# Nanobody design against a Rickettsieae transposase family protein

The target was a transposase family protein from Rickettsieae, possibly a single domain of it.

Target sequence: MNSIIVGIDVSKETFDAAVLINNKVQTRKFNNNSEGFNKLVTWLKSRGTGHVCMEATGIYWKNLAKYLYDYGYKVSVVNPARIKGLQ

Starting nanobody (VHH), numbered sequentially along the chain: EVQLVESGGGLVQPGGSLRLSCAASGRLYSIFFMGWYRQAPGKGRELVAGIIGSGSIRGYADSVKGRFTISRDNAKNTLYLQMNSLRPEDTAVYYCAFYDRRSSDPDDPYETYWGQGTLVTVSS

All structures and effects on binding were computed from predicted models of the interface, and none was measured.

## Trial 1: R101N

Replacing R101 in the binder's CDR3 with asparagine was predicted to be neutral. The arginine had only grazed target D9, whereas the asparagine hydrogen-bonded to target D16 and K29. Binder S103 also gained a backbone hydrogen bond to target K29, and binder S56 and I57 reached target E55. These added contacts brought no clear advantage, so the starting design remained the baseline.

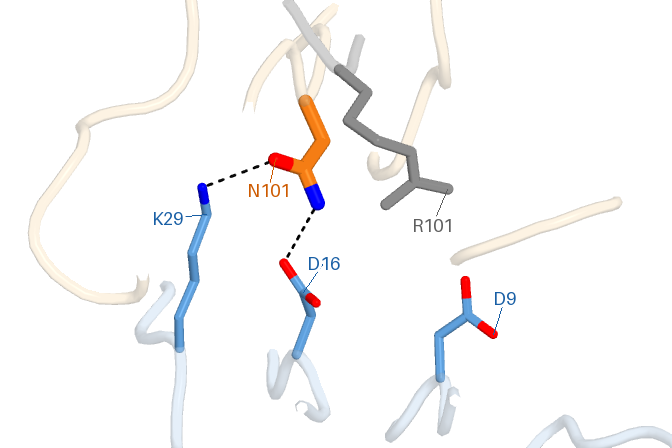
R101N with target D9, D16 and K29, showing the old side chain in gray, the new one in orange and target residues in blue. In every panel, a dashed line is a polar contact in that particular model; the text follows the consensus of the predictions, so the two can differ.

## Trial 2: G59N

G59N, in CDR2, was predicted to weaken binding greatly and was dropped. The glycine had lightly touched target I5 and L20, and the variant could not be placed reliably on the target. There may have been little room for a side chain, especially a polar one, beside these hydrophobic residues.

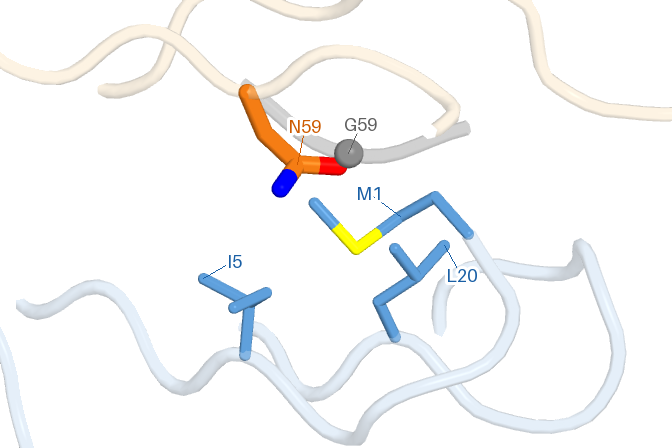
G59N with target M1, I5 and L20.

## Trial 3: F32L

Predicted affinity decreased sharply with the CDR1 replacement F32L. The phenylalanine had lain across target strand residues D9, D16, A17, A18 and T27, but leucine gave no dependable binding pose. A smaller, branched side chain probably could not cover this patch as the flat ring did. F32 was retained.

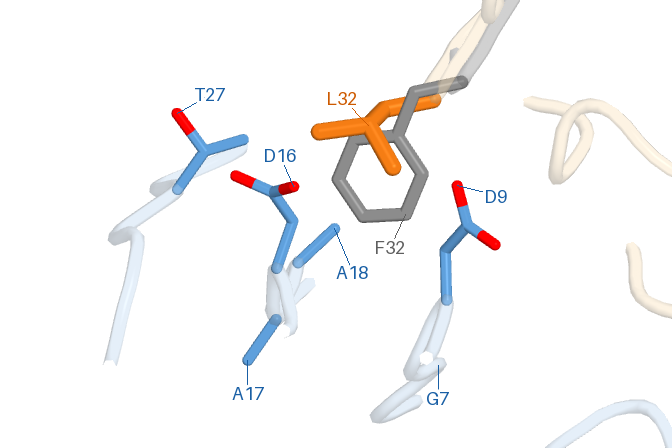
F32L laid onto the earlier design's pose, with target D9, D16, A17, A18 and T27.

## Trial 4: Y110S

In CDR3, Y110S was predicted to be strongly deleterious. The tyrosine had rested against target D16, and with serine the arrangement of the complex was uncertain. Serine keeps a hydroxyl but lacks the ring, which suggested that the tyrosine's reach and packing surface mattered. The baseline was unchanged.

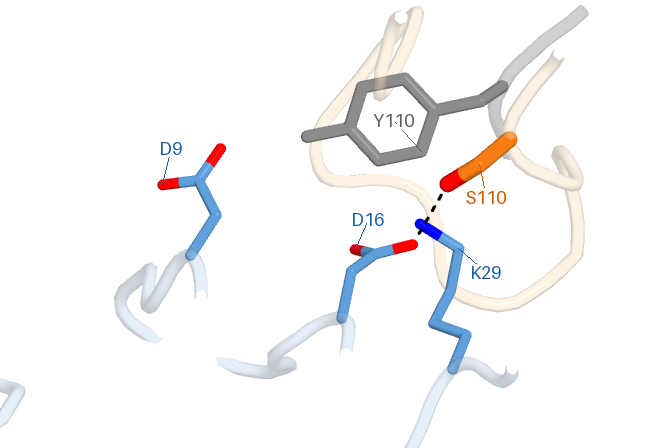
Y110S with target D9, D16 and K29.

## Trial 5: I57F

The CDR2 replacement I57F caused a large decrease in predicted affinity and was discarded. Isoleucine had fitted against target G7 and C53, while the variant had no well-defined placement. These small strand residues may form a shallow seat that takes an aliphatic side chain better than a bulky, rigid ring.

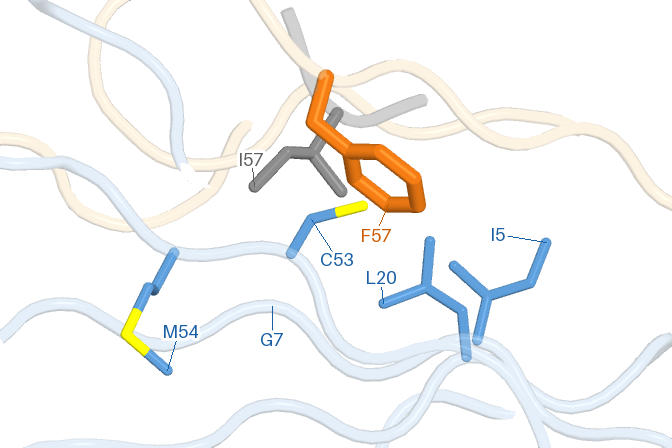
I57F with target I5, G7, L20, C53 and M54.

## Trial 6: P106Y

P106Y, in CDR3, was predicted to weaken binding. Proline had contacted target S11, and the tyrosine variant was modelled too uncertainly to assign contacts. The large ring may have fitted poorly here or disturbed the loop. The baseline kept its proline.

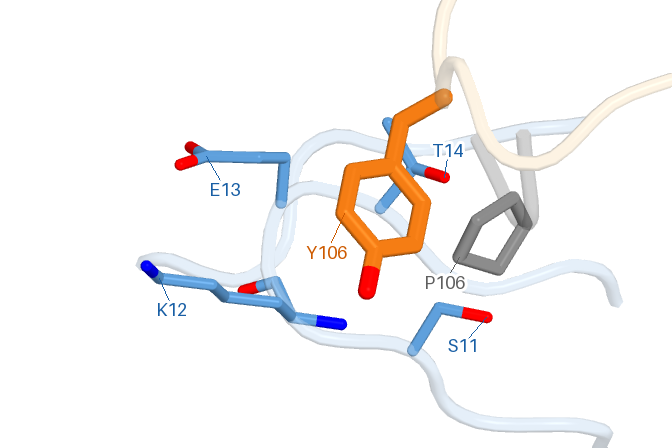
P106Y laid onto the earlier design's pose, with target S11, K12, E13 and T14.

## Trial 7: T112D

Aspartate in place of CDR3 residue T112 was predicted to be highly deleterious and was not adopted. The threonine had no consistent contact with the target and the variant had no reliable pose, so contacts did not explain the result. An indirect effect on the shape of CDR3 was one possibility.

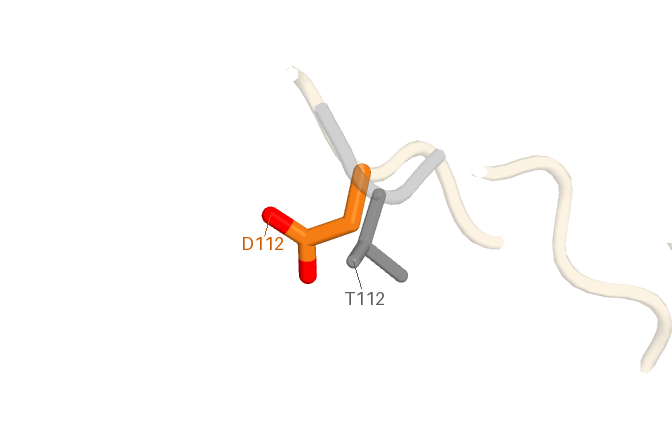
T112D, with no target residue near enough to be drawn.

## Trial 8: F33K

With F33K in CDR1, predicted affinity fell steeply. The phenylalanine had covered target L20 and V25, and no trustworthy complex emerged with lysine. Putting a charge against these hydrophobic side chains, while also losing the ring's packing, was a likely cause. F33 stayed.

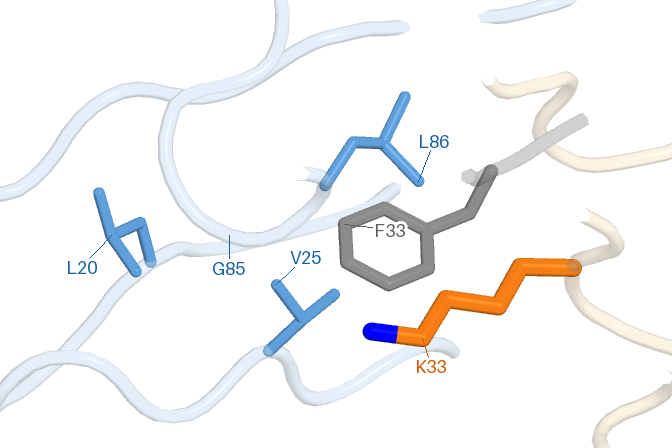
F33K with target L20, V25, G85 and L86.

## Trial 9: S104N

S104N, in CDR3, was predicted to strengthen binding. Serine had made no persistent target contact, and asparagine only brushed target T14 and K29. Nearby, however, binder P106 came to rest on target K29, and binder Y110 on target T27. The benefit may therefore have come from how the loop sat as a whole. This variant became the baseline.

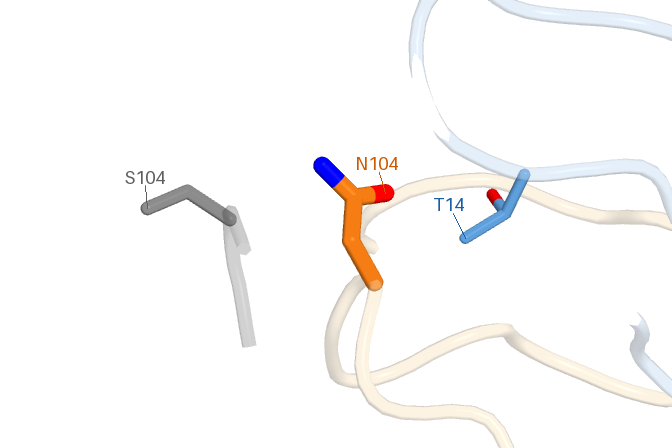
S104N with target T14, the old binder laid onto the new pose.

## Trial 10: F32L

F32L, now tried alongside N104, was again predicted to weaken binding greatly. The CDR1 ring had still spanned target D9, D16, A17, A18 and T27, and leucine again left the pose unresolved. The change in CDR3 apparently did not reduce the need for this aromatic contact, and the baseline stood.

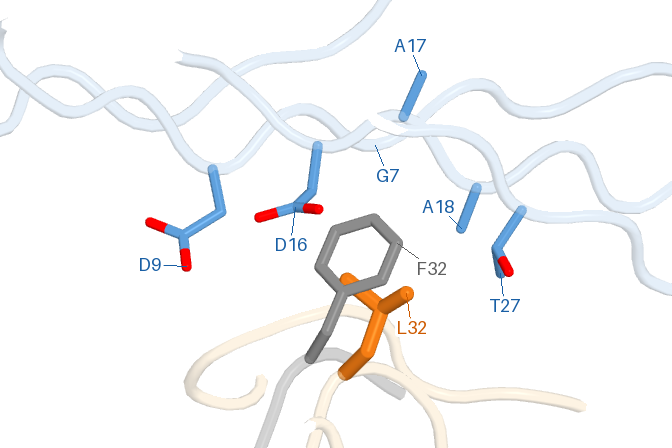
F32L with target G7, D9, D16, A17, A18 and T27.

## Trial 11: G55L

Changing binder G55 in CDR2 to leucine was predicted to be strongly deleterious. Like the glycine, the leucine made only marginal contact with target E55, so its bulk added no real packing. Elsewhere, binder framework residue L47 lost a backbone hydrogen bond to target N23. The loop may have needed glycine's backbone freedom to seat the binder, and glycine was kept.

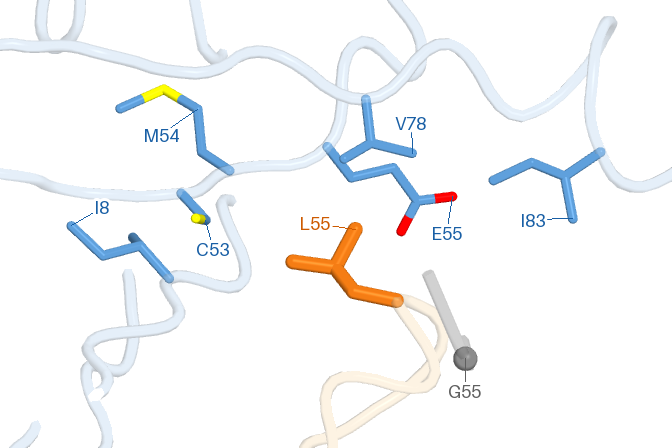
G55L with target I8, C53, M54, E55, V78 and I83.

## Trial 12: R58K

Predicted affinity was essentially unchanged by R58K in CDR2. Both side chains merely skimmed target I5, although binder P106 gained packing against target T14. The result was consistent with a charge-preserving swap at a position that contributed little contact. It was not carried forward.

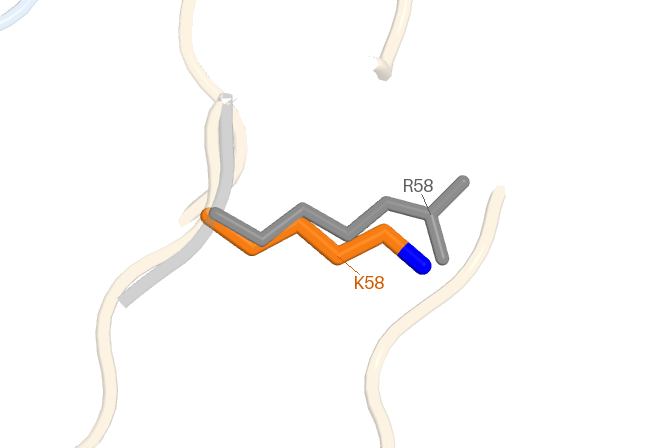
R58K, with no target residue close enough to be shown.

## Trial 13: P106V

P106V, in CDR3, was predicted to be beneficial. In this baseline proline lay against target K29, and valine extended that contact to target F30 and N31. Together with the predicted loss from tyrosine in trial 6, this suggested a preference for a compact side chain, although the two were tried on different baselines. V106 joined N104 in the baseline.

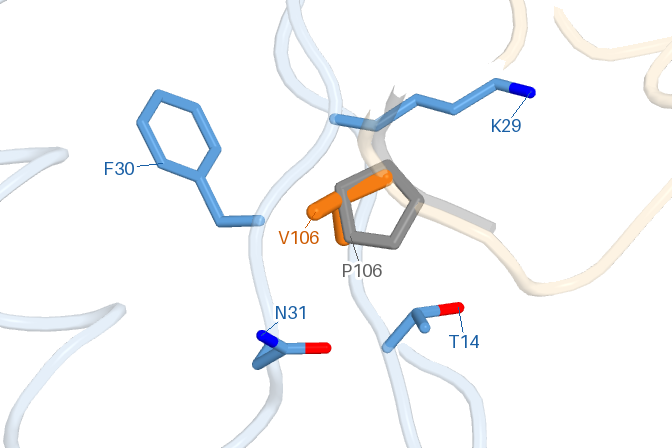
P106V with target T14, K29, F30 and N31.

## Trial 14: G59Q

A large drop in predicted affinity followed G59Q in CDR2, and it was set aside. Where glycine had only grazed target I5 and L20, glutamine pressed against L20. Meanwhile binder F33 lost its own packing on that residue, and target N23 lost both its contact with binder E46 and a hydrogen bond with the backbone of binder L47.

New hydrogen bonds and packing between binder S56 and target E55 did not compensate. Taken with G59N, this suggested that a side chain here acted as a wedge and displaced neighbouring contacts.

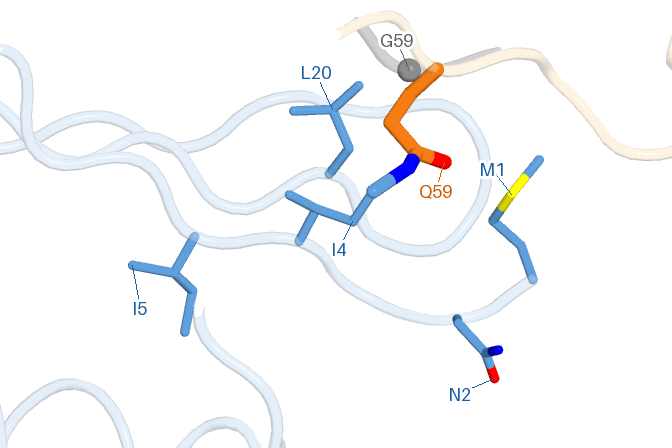
G59Q with target M1, N2, I4, I5 and L20.

## Trial 15: I57T

I57T, in CDR2, was predicted to weaken binding. In this baseline isoleucine packed against target G7, C53, M54, E55 and V78, whereas threonine scarcely reached target I5, G7 and C53. Binder S56 gained contact with target E55 but lost its hydrogen bond to the backbone of target N79. Threonine seemed too small and polar, much as phenylalanine had seemed too bulky, and I57 was retained.

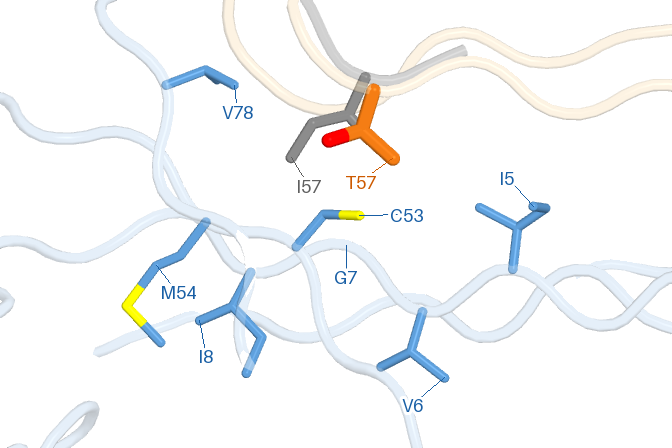
I57T with target I5, G7, C53, M54 and V78.

## Trial 16: Y99K

Predicted affinity increased with the CDR3 replacement Y99K, which was added to the baseline. Lysine lay against target T27 just as tyrosine had, so the differences were elsewhere in the loop. Binder P109 gained packing on target K29, and binder Y110 met target R28 and hydrogen-bonded to its backbone, while binder V106 lost contact with target N31. The slimmer, more flexible lysine may have let CDR3 settle along this strand.

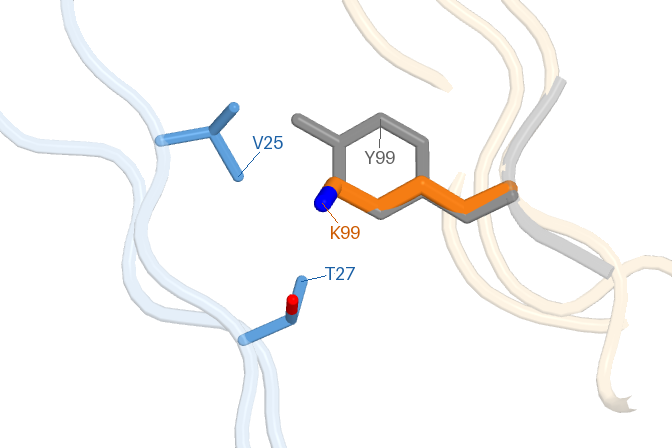
Y99K with target V25 and T27.

## The resulting design

The best design overall carried S104N, P106V and Y99K, all in CDR3. It was predicted to bind much more strongly than the starting nanobody, and its interface was modelled with confidence.

Final sequence: EVQLVESGGGLVQPGGSLRLSCAASGRLYSIFFMGWYRQAPGKGRELVAGIIGSGSIRGYADSVKGRFTISRDNAKNTLYLQMNSLRPEDTAVYYCAFKDRRSNDVDDPYETYWGQGTLVTVSS

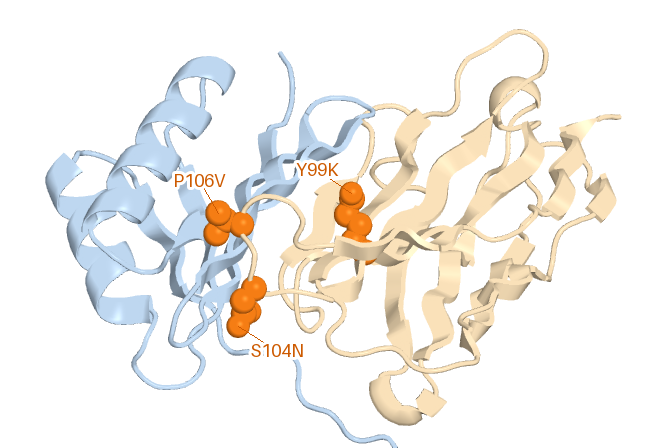
The whole final complex, with the target in pale blue, the binder in pale orange and the side chains that differ from the start as orange spheres.

## What this target wants from a binder

The predictions favored hydrophobic cover of the target's strands by CDR1 and CDR2. That meant an aromatic F32 over target D16, A17, A18 and T27, a nonpolar F33 by target V25, and a medium-sized aliphatic I57 on target G7 and C53. Binder I52 extended this cover, while binder L47 hydrogen-bonded to target N23, binder S54 to target E55, and binder D62 and K65 to target S3. None of these supporting positions was varied.

In CDR3, the predictions favored keeping the Y110 ring and combining a flexible K99, a polar N104 and a compact V106, with the loop lying along target T27 to F30. Binder R101 formed salt bridges with target D9 and D16 in the final model, although replacing it in the starting design had been predicted to be neutral.

The changes to avoid, by these predictions, were adding side chains at binder G55 or G59, shrinking F32 or Y110, placing a charge at F33 or T112, putting a large ring at position 57 or 106, and making I57 small and polar.